# Side-chain swaps in a nanobody against IscX

Target, the FeS assembly protein IscX from Pseudoalteromonas denitrificans: MRVSIYLLLSIWLATIFTIEDERFRQNNMGLHWTDSFGIAESLCDKYSEQDPSRIRFTQLRNLVLSLDEFDDDPEHCGERVLEAIQQAWIDEVRE

Starting nanobody: QVQLQESGGGLVQAGGSLRLSCAASGNTSSIESMGWYRQAPGKEREFVAAIVFNGKTHYADSVKGRFTISRDNAKNTVYLQMNSLKPEDTAVYYCASNFGDYWGQGTQVTVSS

Here is the predicted structure of the unmutated complex.
């Protein structure tokens, strides 16, 4: 019955690998406020109709916080961070 | 232009629960997120929880797992379900739109030991 042993080991190994990979992804995935280029890329993809040069910073903050990929403290958002995100978004649209 | 009215505050024993409500009125089409802040006597106002226009939620680490924010779009109302309350949760709780564009008057939550 060596075939059933291999099947069980394969199932257990795949399950363990999947669980550990999911935990690593959750712990290390996500954009932070300082990831200006990653945020800009996501904003460009999701909000292609938005003119980034005319956006208010309070609106920009809401758009960033809406991104599924974003995982940072909402209060760690400063004016310099928003300026960098806005500029990266403007640059992304023009390219 | 936007008025925010909190309700549901009060006195509760440690380990107990309260549910806060915040109803928005006025130009509610400008509201993209709603949330809760709190301020204890002698402390700075701190972020508690928020829900963004697409339903994504954010929580302060100190309340994560104990507090749940939810929204009823038909009523322009958000709720903060506060469970496993601690004396440290004693504060005036403020509703805010768009992370601080408009503020409610606040509602007192007091957790006795």
């Amino acid at each position: 019955m060596r075939v059933s042993i291999y099947l069980l080991l394969s199932i257990w190994l795949a399950t363990i690998f999947t669980i550990e990979d999911e935990r690593f992804r959750q712990n290390n995935m996500g954009l932070h406020w300082t990831d200006s280029f990653g945020i800009a890329e996501s904003l460009c993809d999701k909000y292609s109709e938005q003119d980034p040069s005319r956006i208010r910073f309070t609106q920009l903050r809401n758009l960033v916080l809406s991104l599924d990929e974003f995982d940072d403290d909402p209060e760690h958002c400063g004016e310099r961070v928003l300026e960098a995100i806005q500029q990266a978004w403007i640059d992304e649209v023009r390219e | 232009q936007v008025q925010l009215q909190e309700s549901g505050g009060g006195l509760v024993q440690a380990g107990g629960s309260l549910r806060l409500s915040c109803a928005a009125s006025g130009n509610t089409s400008s509201i993209e997120s709603m949330g809760w802040y709190r301020q204890a006597p002698g402390k700075e106002r701190e972020f508690v929880a928020a829900i963004v226009f697409n339903g994504k939620t954010h929580y302060a680490d100190s309340v994560k797992g104990r507090f749940t924010i939810s929204r009823d779009n038909a009523k322009n109302t958000v709720y903060l379900q506060m469970n496993s309350l601690k004396p440290e949760d004693t504060a005036v709780y403020y509703c805010a739109s768009n992370f601080g564009d408009y503020w409610g008057q606040g509602t007192q939550v007091t957790v006795s030991s």

The site centred on a helical stretch of the target, T58 to S66, and the loop running on to P74 and E75. All three nanobody CDRs touched it, while framework residues Y37 and F47 met the loop. Numbering is sequential along each chain, and all swaps were in the nanobody. Every structure and binding effect here is a model prediction, not an experimental finding.

## V52S, F99W and D101P

The first mutant combined V to S at position 52, F to W at position 99 and D to P at position 101, and ranked far below the starting design. Originally, V52 lay against target L65 and S66, F99 against target R61, N62 and L65, and D101 against target T58. The mutant could not be placed reliably, leaving its contacts unknown.

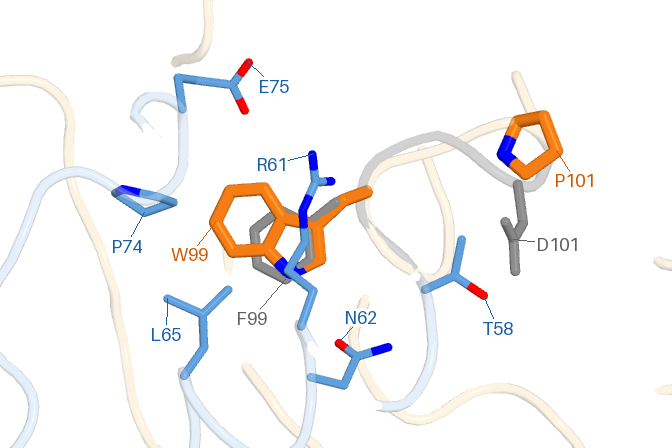
F99W and D101P on the earlier pose near target T58, R61 and L65, with old side chains gray, new ones orange and target residues blue. Each close-up shows one of several predicted models, with close polar atoms joined by dashes; the description keeps to bonds found in a majority of the models.

## S33N and F99Y

Swapping S to N at position 33 and F to Y at position 99 reduced predicted binding. S33, in CDR1, had hydrogen-bonded to target N62. Asparagine's longer reach may not suit that bond, but the pose was uncertain and either swap could be responsible.

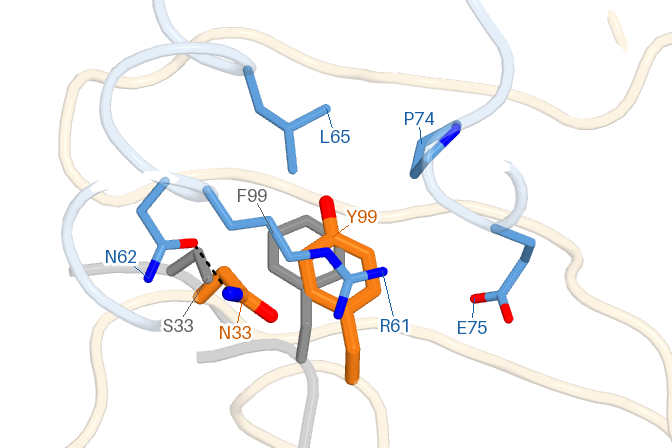
S33N and F99Y with target R61, N62 and L65.

## F53M, N54T and F99Y

With F to M at position 53, N to T at position 54 and F to Y at position 99, the mutant was a far poorer predicted binder. In CDR2, F53 had rested on target Y47, L63 and S66, and N54 had hydrogen-bonded to the target S66 backbone. No dependable pose showed what replaced these contacts.

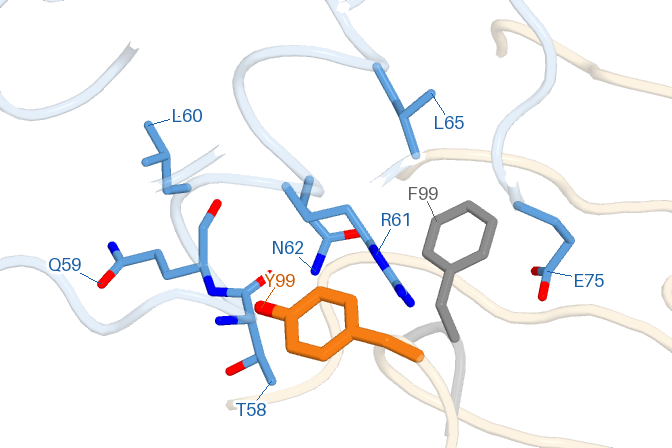
F99Y on the earlier pose, near target R61, N62 and L65.

## N54S and F99Y

N to S at position 54, paired with F to Y at position 99, ranked far lower. Serine may be too short to reach the target backbone, although the placement was unreliable and the tyrosine's share could not be separated.

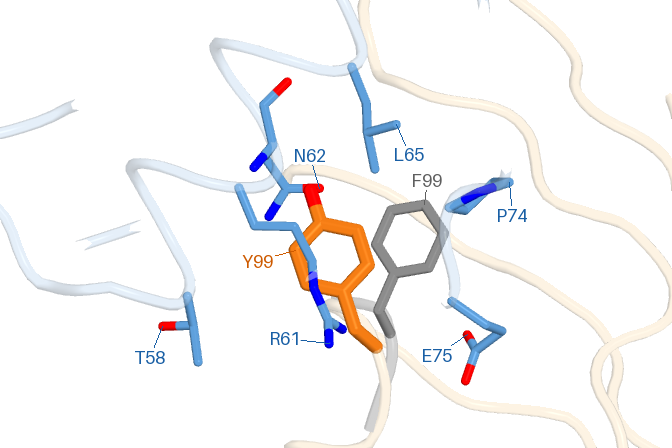
F99Y overlaid on the earlier pose beside target R61, L65 and P74.

## S33A

A lone swap of S to A at position 33 was predicted to destabilize the complex. The pose was uncertain, but alanine lacks the hydroxyl that bonded to target N62, suggesting that this bond mattered.

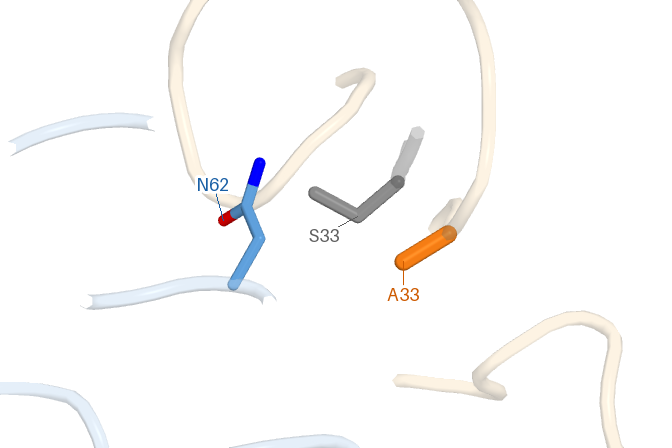
S33A beside target N62.

## F99W

On its own, F to W at position 99 gave a poorer predicted binder. The larger ring had no well-defined pose in this background, so contacts could not explain the loss.

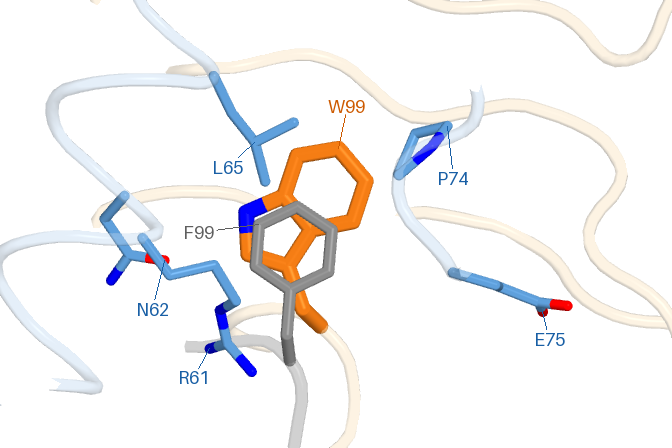
F99W with target R61, N62, L65 and P74.

## H58Y and D101E

Swapping H to Y at position 58 and D to E at position 101 improved predicted binding, and this mutant became the running best. Like histidine, Y58 hydrogen-bonded to the target L65 backbone and lay against target L65 and P74. E101 gave up the contact with target T58 and found no steady partner. Elsewhere, E32 gained target Q59, and F53 reached target N62 as F99 left it. The larger ring at 58 may cover the nonpolar leucine and proline better, but neither swap was tested alone.

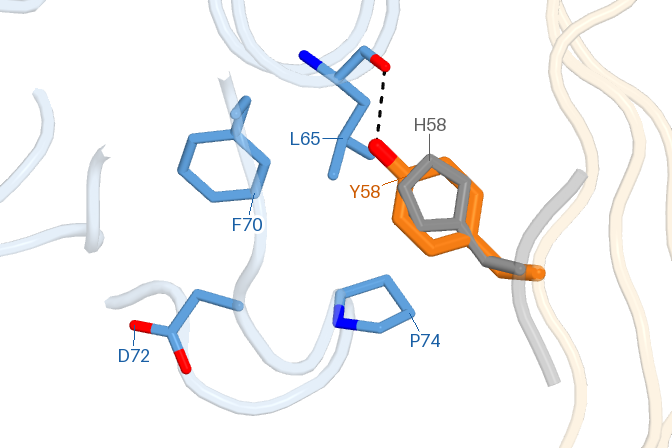
H58Y with target L65, F70, D72 and P74.

## N54E and N98R

N to E at position 54 with N to R at position 98 ranked far below the running best. E54 exchanged the bond to the target S66 backbone for a salt bridge with target K46 and a hydrogen bond to target Y47. N98 had only grazed target N62 in the running best, and R98 held no lasting contact. E32 and F53 also lost their recent gains. The salt bridge apparently could not offset these losses.

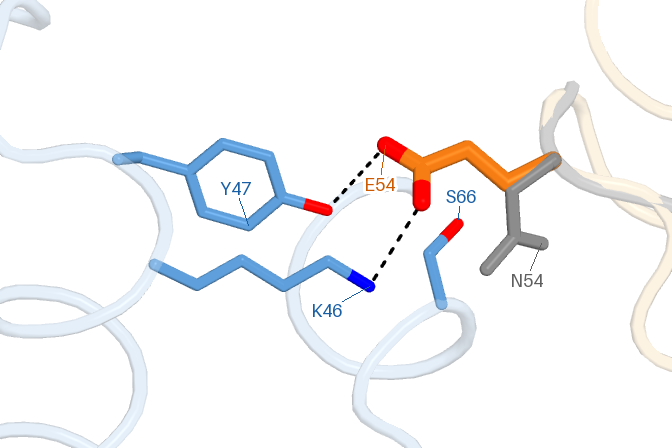
N54E with target K46, Y47 and S66.

## S33Y and F53T

Predicted binding was reduced by S to Y at position 33 together with F to T at position 53. Y33 leaned on target L65 and P74 instead of bonding to target N62. Where F53 had covered target N62, L63 and S66, the small threonine merely brushed N62. Either loss could have outweighed the new packing.

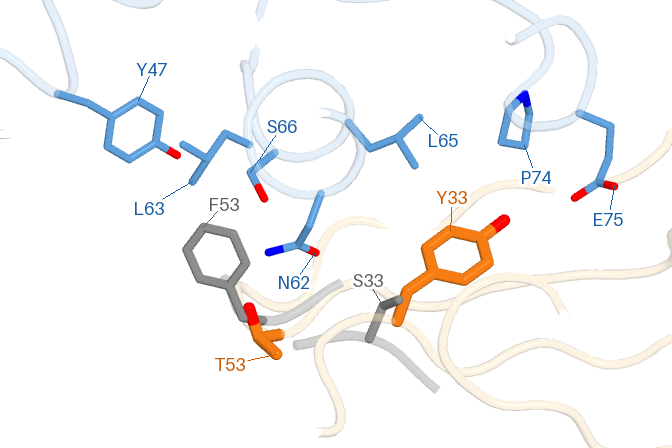
S33Y and F53T with target N62, L63, L65, S66 and P74.

## F53W and E101D

The mutant carrying F to W at position 53 and E to D at position 101 ranked lower. The nanobody shifted, leaving W53 without a stable contact and D101, unlike the unengaged glutamate, just grazing target N62. N54 bonded to target D68, and N98 made a backbone hydrogen bond with target N62, but E32 lost its packing and S33 its bond. The indole may have been too bulky for the phenylalanine's place.

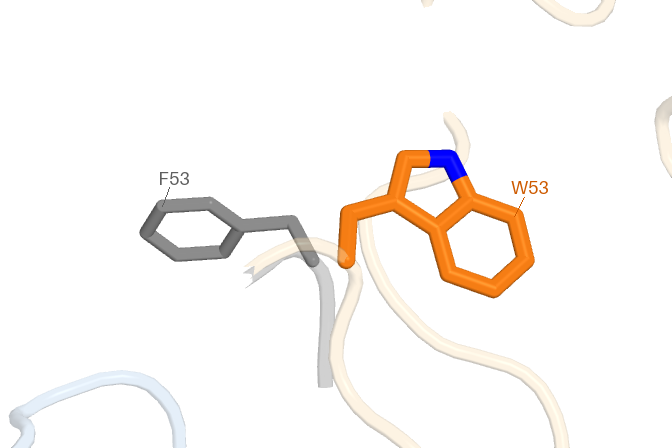
F53W, with the old binder laid onto the new pose and no target residue close enough to draw.

## E32Q, N54L and F99R

Together, E to Q at position 32, N to L at position 54 and F to R at position 99 were predicted to destabilize the complex greatly. No trustworthy pose emerged. Leucine's side chain cannot hydrogen-bond as N54 did, and arginine would put positive charge near target R61, so there were several possible causes.

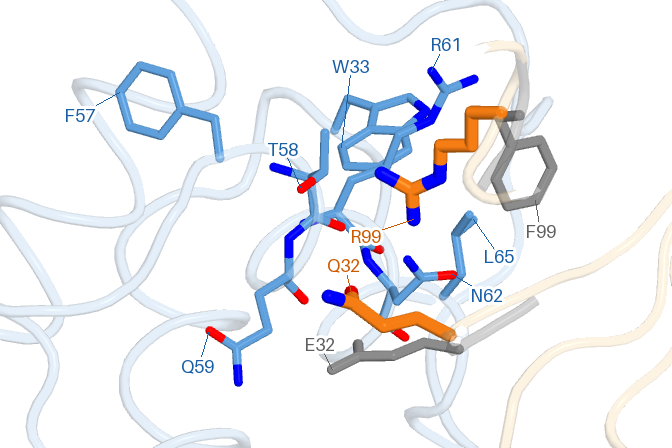
E32Q and F99R on the earlier pose, near target Q59, R61, N62 and L65.

## F53R, Y58H and E101D

F to R at position 53, Y to H at position 58 and E to D at position 101 made a much poorer predicted binder. Two swaps undid the earlier gain, and the third put a charge where a ring had met target L63. The resulting contacts could not be established.

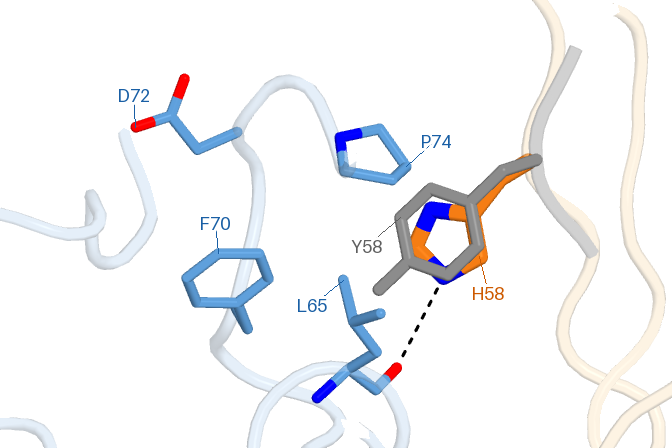
Y58H with target L65, F70, D72 and P74.

## S33G and F99L

Combining S to G at position 33 with F to L at position 99 sharply reduced predicted binding. The mutant lacked both the hydroxyl for target N62 and the ring that lay on target R61, L65 and P74. Either might have mattered, but its position remained unresolved.

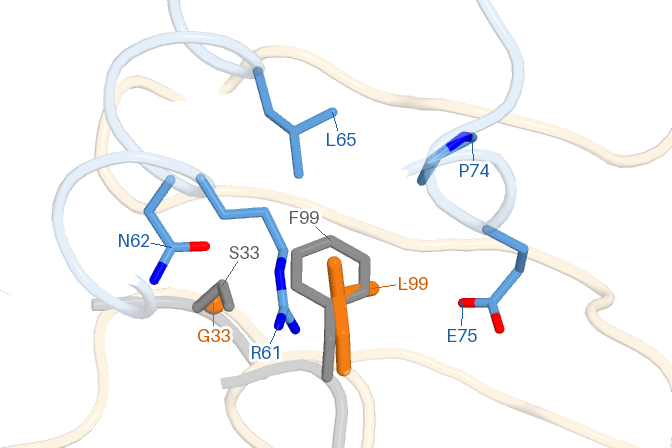
S33G and F99L with target R61, N62, L65 and P74.

## E32L

The single swap of E to L at position 32 ranked higher and became the running best. Leucine kept the glutamate's packing on target Q59 and N62, while N98 gained contact with target T58. The glutamate had formed no salt bridge, so leucine plausibly supplied similar packing without the cost of partly burying a charge.

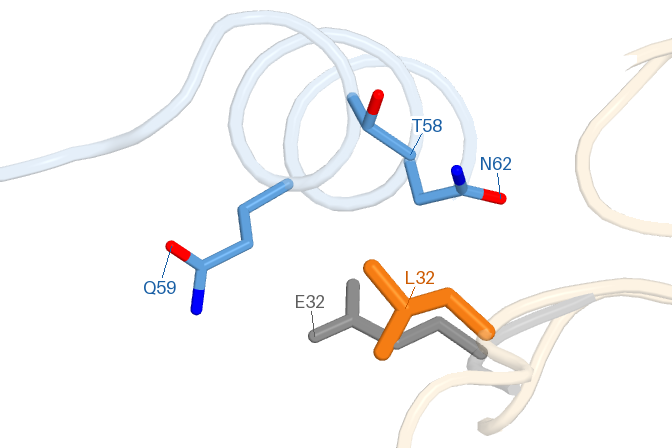
E32L with target T58, Q59 and N62.

## F53Y

F to Y at position 53 ranked far lower. Phenylalanine had sat against target L63 and S66, whereas tyrosine only skimmed target N62 and S66. V52 gained target L65, but L32 lost target Q59 and N98 lost target T58. The added hydroxyl seemingly kept the ring from settling against the helix.

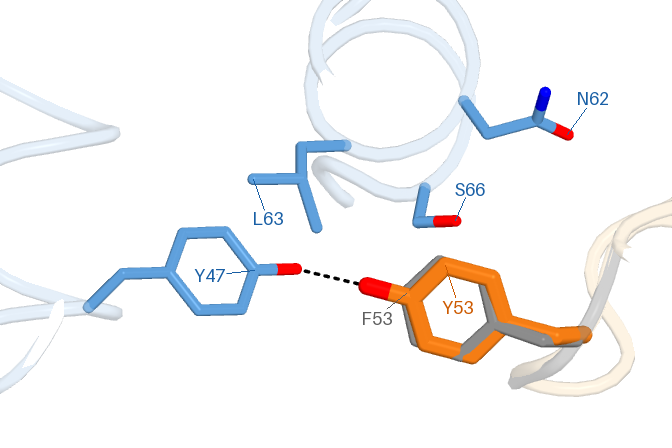
F53Y with target Y47, N62, L63 and S66.

## N98D, F99W and E101I

In CDR3, N to D at position 98, F to W at position 99 and E to I at position 101 were jointly predicted to stabilize the complex, giving a new running best. D98 traded packing on target T58 for a hydrogen bond to target N62. W99 kept the contacts with target R61, L65 and P74 and also bonded to N62, as an indole can and a phenyl ring cannot. I101 packed on target T58, replacing a salt bridge that E101 had by then formed with target R56, and F53 regained target Y47. Tryptophan alone had ranked lower earlier, so its value probably depended on the surrounding swaps.

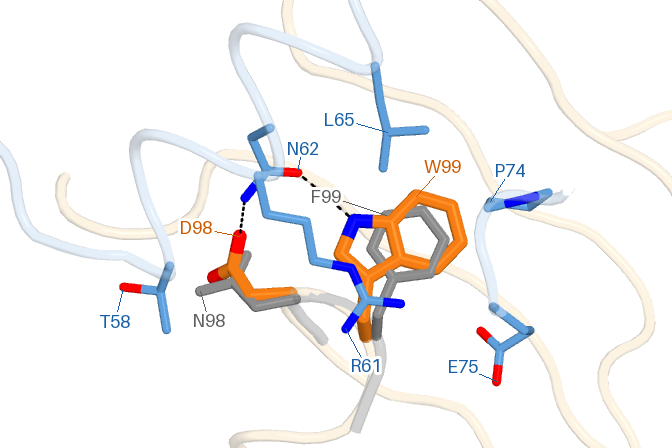
N98D and F99W with target T58, R61, N62 and L65.

## F53K

Swapping F to K at position 53 greatly reduced predicted binding. Lysine kept none of the ring's contacts with target Y47, N62, L63 and S66. N54 bonded to target D68, and D98 and W99 packed on target N62, but L32 lost target Q59, and S33 and Y37 lost their bonds to target N62 and E75. A flexible, charged chain apparently could not replace the ring.

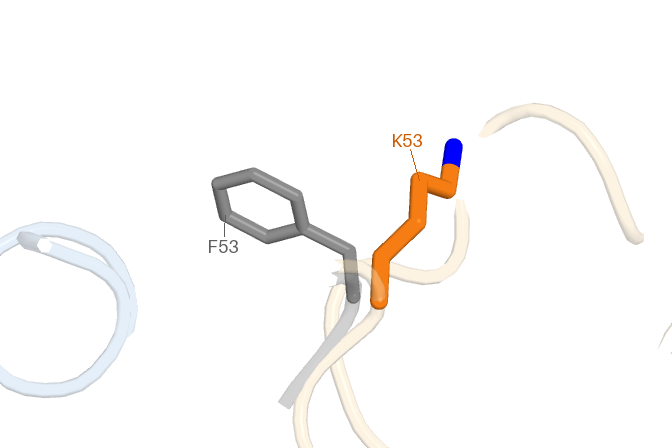
F53K, with the old binder on the new pose and no target residue near enough to show.

## The best design and what IscX favors

The best design carried L32, Y58, D98, W99 and I101. It ranked far above the start, with a confidently predicted interface.

Final nanobody: QVQLQESGGGLVQAGGSLRLSCAASGNTSSILSMGWYRQAPGKEREFVAAIVFNGKTYYADSVKGRFTISRDNAKNTVYLQMNSLKPEDTAVYYCASDWGIYWGQGTQVTVSS

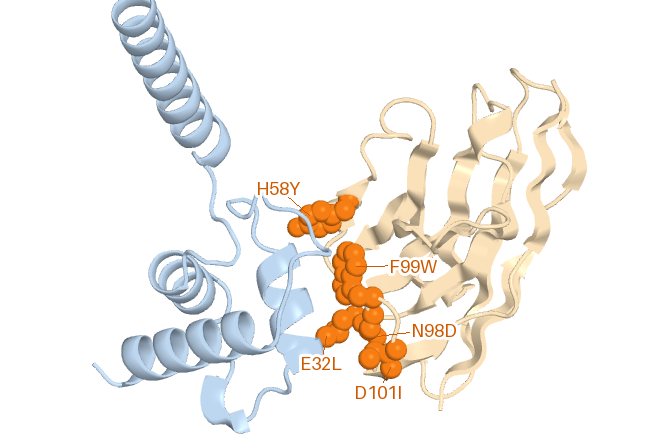
The final complex, with the target pale blue, the binder pale orange and changed side chains as orange spheres.

The predictions favored surrounding target N62 with hydrogen-bonding side chains, here nanobody S33, D98 and W99, flanked by nonpolar L32 and I101 against target Q59 and T58. They favored aromatic rings at nanobody positions 58 and 99 over target L65 and P74, and specifically phenylalanine at 53 against target L63 and S66. Nanobody N54, K56 and Y58 bonded to the target backbone, while Y37 and F47 held the loop at target P74 and E75, although positions 37, 47 and 56 were never varied.

The predictions argued most clearly against adding a hydroxyl or positive charge at nanobody position 53, or removing the hydroxyl at 33. Replacing N54 also always ranked lower, though it was never tried alone.